# Side-chain replacements in an antibody Fv against a Lentilactobacillus RNA-binding protein

A surface crowded with lysine and arginine poses a double problem: its side chains end in charges that need water or polar partners, yet their stems are largely hydrocarbon. An antibody Fv faced such a site, mostly helical, on an RNA-binding protein from Lentilactobacillus. All structures and effects on binding were computed, and none was measured.

Target sequence: MELKGKQRRLLKSKANRMKPIFSVGKNGLSEVWLEEVTNAIEKRELMKINILQNADVSTDDVRNYIEKNSDIMAIQVIGRNLVLFKQAGDPDNRNVSVEVTSI

Starting Fv: VH: EVQLVESGGGLVQPGGSLRLSCAASGFFNPELGIHWVRQAPGKGLEWVASIYPGIEDISYADSVKGRFTISADTSKNTAYLQMNSLRAEDTAVYYCARDIDNDYLTLELLVANYFGYWGQGTLVTVSS VL: DIQMTQSPSSLSASVGDRVTITCRASQSIGNWLAWYQQKPGKAPKLLIYSASTLQSGVPSRFSGSRSGTDFTLTISSLQPEDFATYYCQQSDDDPSTFGQGTKVEIK

Folding the sequences together gives this model.
Amino acid sequence: MELKGKQRRLLKSKANRMKPIFSVGKNGLSEVWLEEVTNAIEKRELMKINILQNADVSTDDVRNYIEKNSDIMAIQVIGRNLVLFKQAGDPDNRNVSVEVTSI
Amino acid sequence: EVQLVESGGGLVQPGGSLRLSCAASGFFNPELGIHWVRQAPGKGLEWVASIYPGIEDISYADSVKGRFTISADTSKNTAYLQMNSLRAEDTAVYYCARDIDNDYLTLELLVANYFGYWGQGTLVTVSS
Amino acid sequence: DIQMTQSPSSLSASVGDRVTITCRASQSIGNWLAWYQQKPGKAPKLLIYSASTLQSGVPSRFSGSRSGTDFTLTISSLQPEDFATYYCQQSDDDPSTFGQGTKVEIK
């Protein structure tokens, strides 16, 4: 899914007001962790995650892992936060993506 | 109301550099876009670059990518355009502009490039 | 890139005339279109955004409309201060692009 500039800016503006709901810590990245992220974003479509100070991975490592192993888009990197977007597969969960595609 | 004043234009040789400034007076909302739009003598308008400081979003026209850098210092209500590797075709009046700002703006309008406020422009001439 | 084609390139009109300027987008842009007025030696001034929304402080004789990818700026009764060049601008996708302009001159 390719986003127009204003669509990407809309997602960034919405995310700017969000707090992280997932963290990456000492246990790092795994298929189980990615499954949890995938389940959450399927309902939320847009969310922010945090890479804890003591994590063994960088924000870029996390972004690359997510983008390599899923269809989740990394919209923005802000310090140790990562903004993620995915259109929900279930139409009943499509709220953010409906707003984004209407502009 | 918002007033914008550009500065830093002048005569420069090809390959040279200039730094344009856009000082805003009045209220400066960092969630709104700050833009540079240029107009070559006798020609139409061309968008050059945009920055939305509050969401860290920057974009450039293909004609200037890699040569120009837009930035903002929100504490000084000022935006900048660093222009490197200047070419004759960069000769233009450079305007800074800001997005519309009104009481019922939606997030959709905040992220659109609608140029509600304009400075007077500063002339950049690139000539041997 | 989205191309904006304005028509006509210039026109001559008298005070009191109804003036119509059109702009066509090379693809669907929804209502993401603005109109600007520019007088010689001056910066452009926003007249209309979102295809039909009048900017604050702009006289009600200016109006905008859309039919598909065709957009129209109308001046219902031309005034002496309306002799200027008019530009459309799409804000649907980057890069934002302008039409080539329409010069409105005294007949």
């Amino acid at each position: 899914m390719e986003l127009k500039g204003k669509q990407r800016r809309l997602l960034k503006s919405k995310a700017n007001r969000m707090k992280p709901i997932f963290s990456v810590g000492k246990n790092g990245l795994s298929e189980v962790w990615l499954e949890e992220v995938t389940n959450a974003i399927e309902k939320r479509e847009l969310m922010k995650i945090n890479i804890l100070q003591n994590a063994d991975v960088s924000t870029d490592d996390v972004r690359n892992y997510i983008e390599k192993n899923s269809d989740i888009m990394a919209i923005q990197v802000i310090g140790r936060n990562l903004v993620l977007f995915k259109q929900a597969g279930d139409p009943d969960n499509r709220n953010v993506s409906v707003e984004v595609t209407s502009i | 109301e918002v007033q914008l004043v550009e500065s830093g234009g002048g005569l420069v040789q090809p390959g040279g550099s200039l730094r344009l400034s856009c000082a805003a007076s009045g209220f400066f909302n960092p969630e709104l876009g700050i833009h540079w739009v240029r107009q070559a003598p006798g020609k139409g308008l061309e968008w050059v670059a945009s920055i939305y400081p509050g969401i860290e979003d920057i974009s450039y026209a293909d004609s200037v990518k890699g040569r120009f850098t837009i930035s903002a210092d929100t504490s000084k209500n000022t935006a900048y355009l660093q222009m490197n590797s200047l070419r004759a075709e960069d000769t233009a009046v450079y305007y800074c502009a800001r997005d519309i700002d009104n009481d019922y703006l939606t997030l959709e309008l905040l992220v659109a490039n609608y140029f509600g406020y304009w400075g007077q422009g500063t002339l950049v001439t690139v000539s041997s | 890139d989205i191309q904006m084609t304005q028509s006509p390139s210039s026109l001559s009109a008298s005070v009191g005339d109804r003036v119509t300027i059109t702009c066509r987008a090379s693809q669907s842009i929804g209502n993401w279109l603005a109109w600007y007025q520019q007088k010689p030696g001056k910066a452009p001034k926003l007249l209309i955004y979102s295809a039909s929304t009048l900017q604050s402080g702009v006289p009600s004789r200016f109006s905008g409309s859309r039919s598909g990818t065709d957009f129209t700026l109308t001046i219902s009764s031309l005034q002496p201060e309306d002799f200027a060049t008019y530009y459309c601008q799409q804000s649907d996708d980057d890069p934002s692009t302008f039409g080539q302009g329409t010069k409105v001159e005294i007949k």

H: and L: mark the heavy and light chains, each numbered sequentially; unprefixed residues belong to the target. Each variant was made from, and compared with, the incumbent, the best design up to that point.

## 1. H:E31A + H:I55L + L:D92Y

H:E31 formed a salt bridge with R17, and L:D92 with K4 and K6. H:I55 lay against R9, K12 and S13, with a backbone hydrogen bond to Q76. Predicted affinity decreased sharply. No reliable pose emerged, and the replacements' effects could not be separated.

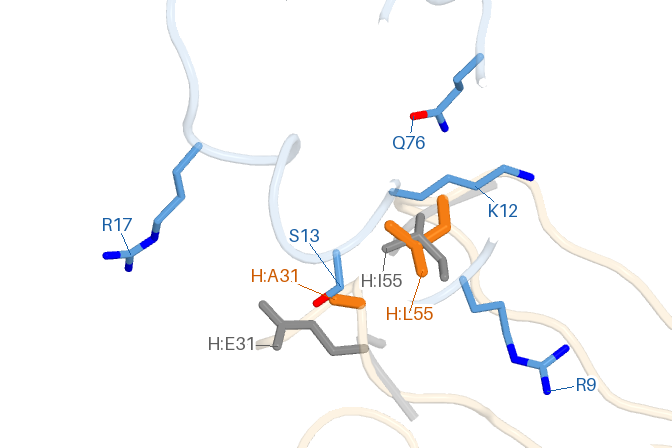
H:I55L and H:E31A near R9, K12, S13, R17 and Q76, with old side chains gray, new ones orange and target residues blue. The close-ups each come from a single predicted structure, whose polar contacts are dashed; some don't hold up in repeat predictions, and the text doesn't count them.

## 2. H:E31R + H:L107W + L:D93S + L:D94Q

H:E31 paired with R17 and L:D94 with R9, while H:L107 touched L10 and L:D93 touched K4. This variant was a much poorer predicted binder. Its placement was uncertain; making the binder more positive plausibly disfavored this cationic site.

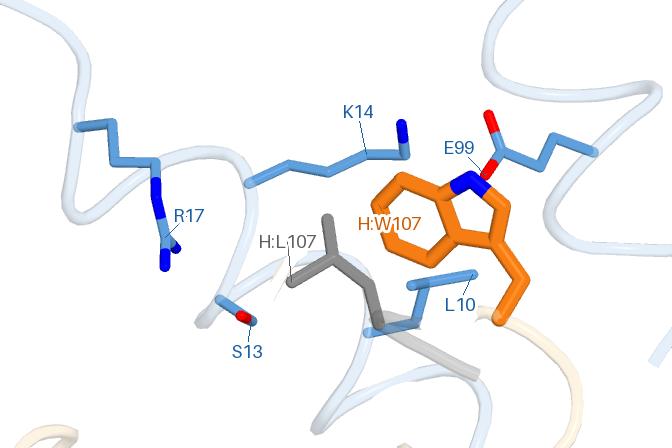
H:L107W overlaid on the earlier pose, near L10, S13, K14 and R17.

## 3. H:S59R + L:S91D + L:D92E

H:S59 had no stable contact, L:S91 grazed K6, and L:D92 bridged K4 and K6. Predicted affinity decreased. Without a dependable pose, the cause remained open.

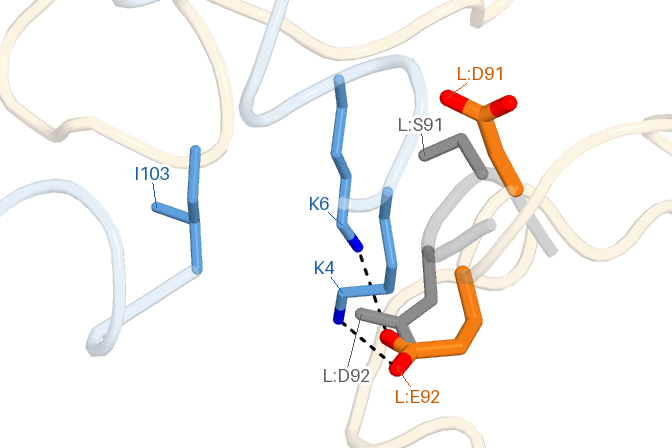
L:D92E and L:S91D near K4, K6 and I103.

## 4. H:Y52F + H:I55V + H:D57S

These CDR-H2 residues all rested against R9. H:I55 also reached K12, S13 and Q76, and H:D57 formed salt bridges with R9 and K12. Predicted affinity fell steeply. No clear pose remained, perhaps because the carboxylate was removed along with some neighboring packing surface.

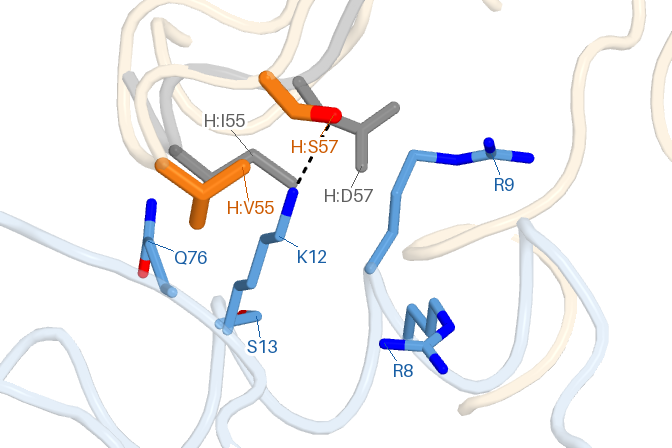
H:I55V and H:D57S near R8, R9, K12, S13 and Q76.

## 5. H:Y104R + H:T106D + H:V111A + L:G30N

Only H:V111 had persistent contacts, packing against K6, R9 and L10 and making a backbone hydrogen bond to R9. Predicted affinity was essentially unchanged. H:A111 kept only K6, and H:R104 approached the like-charged R17, but a new hydrogen bond from H:N113 to R9 may have compensated.

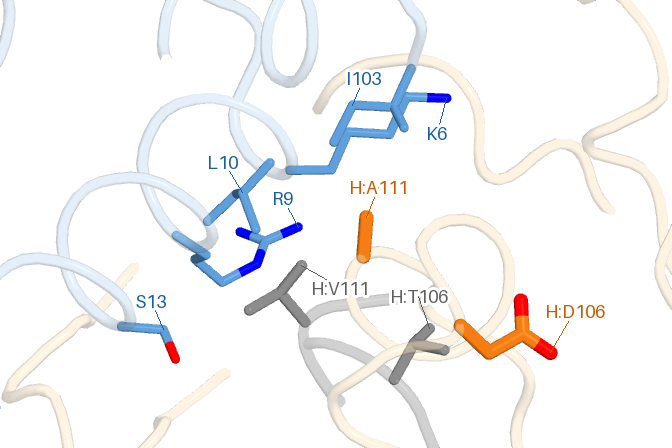
H:V111A and H:T106D with K6, R9, L10 and I103.

## 6. H:E56I + H:D57F + H:V111T

H:E56 skimmed K12 and Q76, H:D57 paired with R9 and K12, and H:V111 covered K6, R9 and L10. The result was a poorer predicted binder. H:I56 remained peripheral, and H:T111 touched K6, L10 and I103. H:F57 lay against R9 and K12 without salt bridges, suggesting that packing could not substitute for charge there.

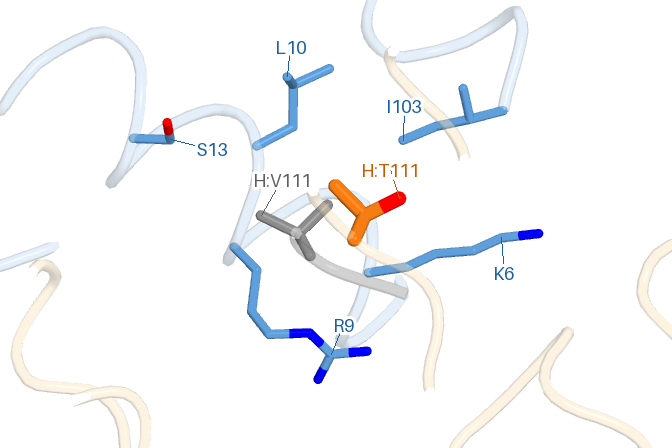
H:V111T near K6, R9, L10 and I103.

## 7. H:E56S + H:L107E + H:N113Q + L:S91G

H:L107 contacted L10; H:E56 only brushed K12 and Q76, H:N113 R9, and L:S91 K6. Predicted affinity stayed about level. H:E107 retained L10 and gained a salt bridge with K14, but sat near the acidic E99. H:S56 gained a backbone hydrogen bond to Q76 while H:V111 lost its bond to R9, so gains and losses may have cancelled.

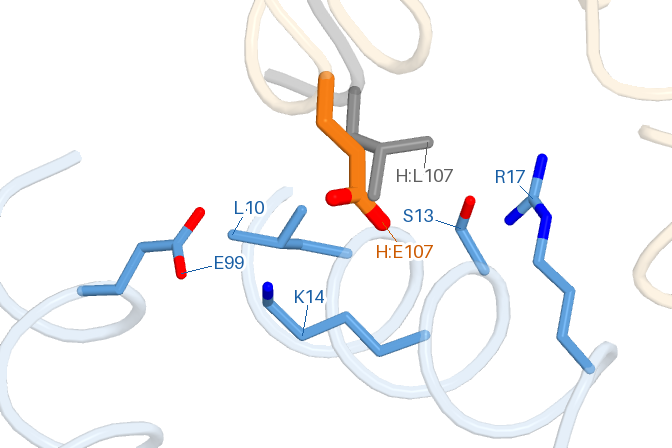
H:L107E near L10, K14 and E99.

## 8. H:N113F

H:N113 made only marginal contact with R9. The variant was a comparable predicted binder. The new ring packed against R9, a common pairing for arginine, but brought no evident benefit alone. The starting design remained the incumbent.

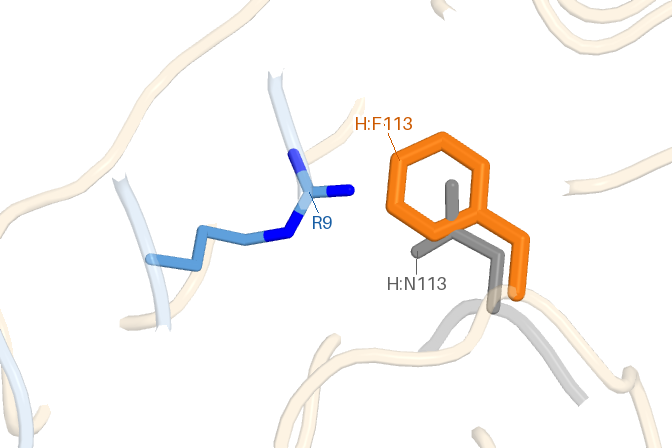
H:N113F beside R9.

## 9. H:G54K + H:V111A + H:N113F + L:S91D

H:G54 grazed N16, H:N113 R9, and L:S91 K6, while H:V111 packed against K6, R9 and L10. Predicted affinity increased, and this variant became the incumbent.

H:A111 retained K6 and R9, H:F113 rested on R9, and H:K54 stayed marginal. Backbone hydrogen bonds formed from L:D91 to K6, L:D92 to K4, and L:D94 to G5, although L:D94 lost its R9 salt bridge. A closer fit of CDR-L3 may have helped, but no single replacement could be credited.

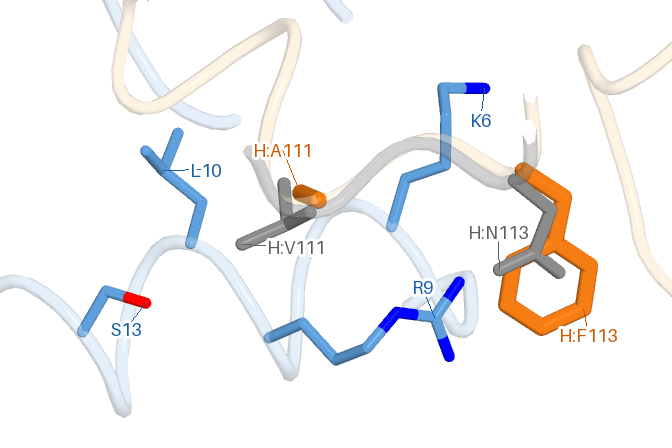
H:V111A and H:N113F near K6, R9 and L10.

## 10. H:E31Y + H:L105G + H:E108A

H:E31 now scarcely reached R17, H:L105 had no lasting contact, and H:E108 touched I103 close to E99. This combination was a far poorer predicted binder.

H:Y31 contacted S13 and hydrogen-bonded to N16, and H:A108 kept I103. However, the H:E56–K12 and L:D94–G5 hydrogen bonds and the H:D57–R8 salt bridge disappeared. An altered CDR-H3 may have shifted the interface, outweighing any relief of repulsion from E99.

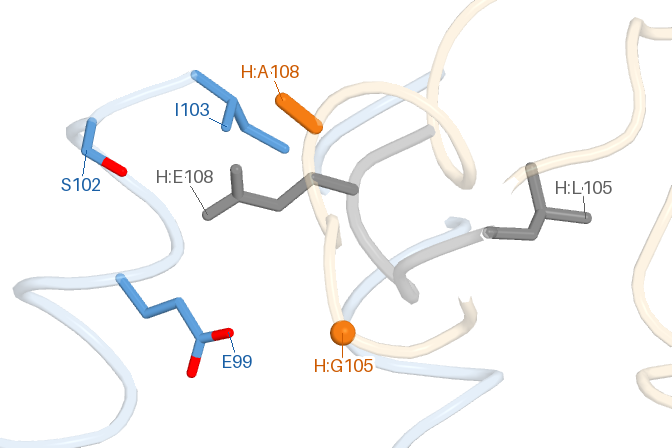
H:E108A and H:L105G with E99, S102 and I103.

## 11. L:D94T

L:D94 hydrogen-bonded to the backbone of G5. Predicted affinity decreased. Threonine only brushed G5 and R9, and the H:E56–K12 and H:D57–R8 interactions were lost too. The aspartate probably helped to position the binder beyond its own loop.

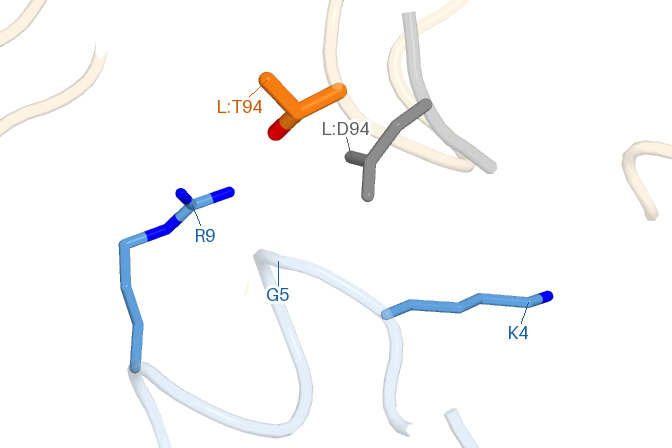
L:D94T near K4, G5 and R9.

## 12. H:E31Y + H:D99N + H:Y104D

H:E31 lay at the fringe of R17, and neither H:D99 nor H:Y104 engaged the target consistently. The variant was a better predicted binder and became the incumbent.

H:Y31 packed against and hydrogen-bonded to N16, whereas H:N99 and H:D104 made no stable contacts. Tyrosine suits an amide neighbor, but it had also appeared in variant 10, so any benefit apparently depended on the accompanying replacements.

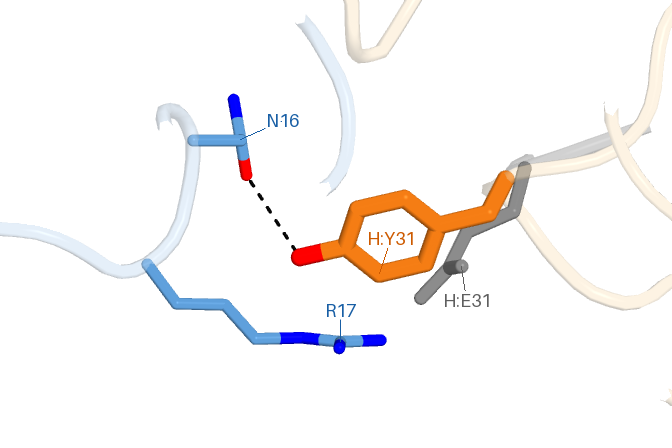
H:E31Y near N16 and R17.

## 13. H:Y31E + H:L107F + H:L110G + L:W32L

H:Y31 engaged N16, H:L107 touched L10, H:L110 skimmed S13, and L:W32 lay against K6 and I103. Predicted affinity dropped markedly.

H:F107 spread over R9, L10 and S13, but H:E31 lost N16, H:G110 touched nothing steadily, and L:L32 hardly reached K6. The H:E56–K12 and H:D57–R8 links also broke. Removing aromatic surface from both flanks may have loosened the complex.

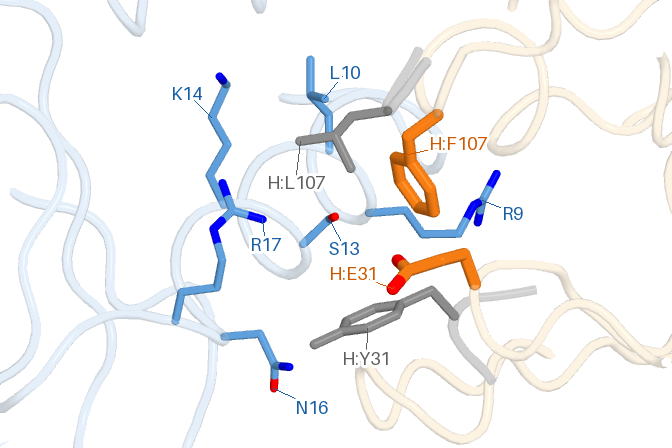
H:L107F and H:Y31E near R9, L10, S13 and N16.

## 14. H:F28T

H:F28, in CDR-H1, had no regular target contact. Predicted affinity increased, and the replacement was carried forward. Threonine had none either, so the contacts did not explain the gain.

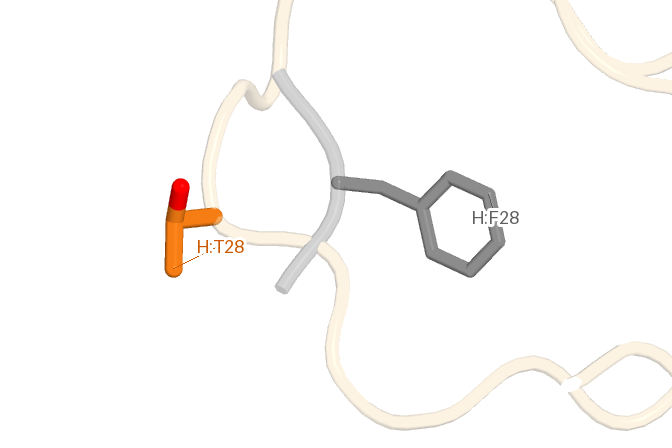
H:F28T, with no target residue close enough to draw.

## 15. L:D92S

L:D92 made backbone hydrogen bonds to K4 and K6 and a salt bridge with K4. Predicted affinity barely moved, and the incumbent stayed. Serine preserved the hydrogen bonds while L:D93 took over the salt bridge, which probably made this charge dispensable.

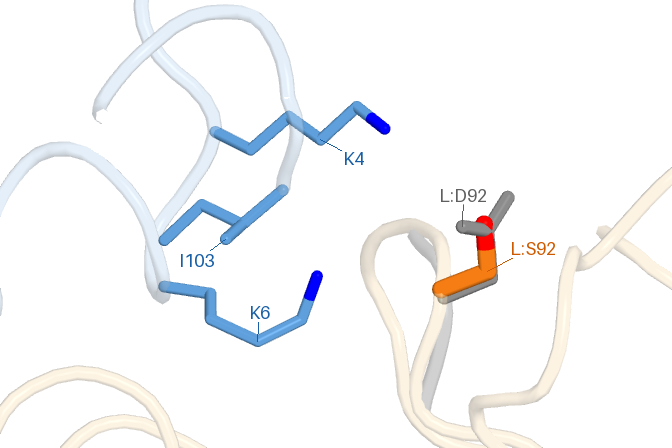
L:D92S near K4, K6 and I103.

## 16. H:S59F

H:S59 lightly touched R8 and R9. The variant proved a much poorer predicted binder. Phenylalanine packed against R9, and L:D91–R9 and L:D92–K6 salt bridges appeared, but the H:D57–R8 bridge, the H:E56–K12 bond and H:Y31's packing against N16 were lost. The bulky ring likely displaced the neighboring contacts.

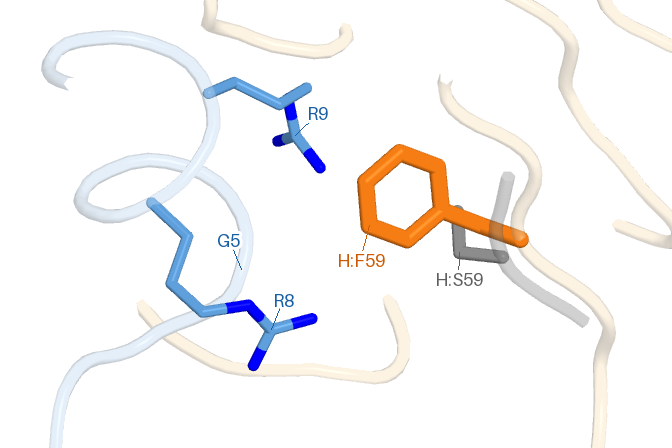
H:S59F near G5, R8 and R9.

## 17. H:E56D + H:D57K + L:D92G + L:D93K

H:E56 made a backbone hydrogen bond to K12, and H:D57 formed salt bridges with R8, R9 and K12. L:D92 engaged K4 and K6, and L:D93 touched K4. Predicted affinity decreased greatly. No trustworthy pose was found; lysines introduced opposite basic residues plausibly turned attraction into repulsion.

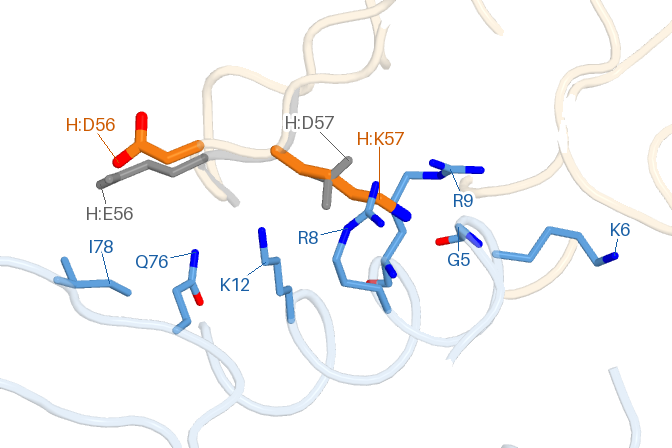
H:D57K and H:E56D overlaid on the earlier pose, near R8, R9, K12 and Q76.

## The resulting design and what the predictions favored

Variant 14 was the best overall, a far better predicted binder than the start, with a confidently modelled interface. It carried H:F28T + H:E31Y + H:G54K + H:D99N + H:Y104D + H:V111A + H:N113F + L:S91D.

Final Fv: VH: EVQLVESGGGLVQPGGSLRLSCAASGFTNPYLGIHWVRQAPGKGLEWVASIYPKIEDISYADSVKGRFTISADTSKNTAYLQMNSLRAEDTAVYYCARNIDNDDLTLELLAAFYFGYWGQGTLVTVSS VL: DIQMTQSPSSLSASVGDRVTITCRASQSIGNWLAWYQQKPGKAPKLLIYSASTLQSGVPSRFSGSRSGTDFTLTISSLQPEDFATYYCQQDDDDPSTFGQGTKVEIK

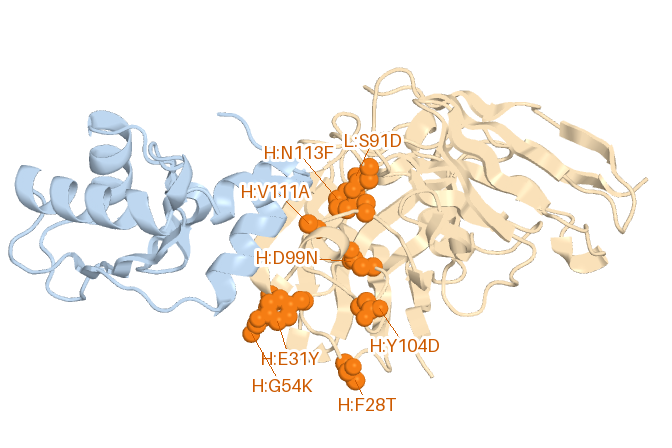
The final complex, with the target pale blue, the binder pale orange and side chains differing from the start as orange spheres.

The predictions favored a carboxylate at H:D57, amid R8, R9 and K12; every variant replacing it fared worse, although none changed it alone. Around it, the preferred design covered R9 with aromatic H:Y52 and H:F113 and aliphatic H:I55 and H:A111. H:L107 and H:E108 met L10, L:W32 spanned K6 and I103, and H:Y31 offered N16 a ring and a hydrogen bond. Along K4, G5 and K6, CDR-L3 supplied backbone hydrogen bonds, with aspartate preferred over threonine at L:94 but interchangeable with serine at L:92.

The predictions disfavored bulk at H:59 and combinations that reversed acidic residues facing the basic patch. Added contacts generally did not pay when the H:E56–K12 and H:D57–R8 links were lost with them.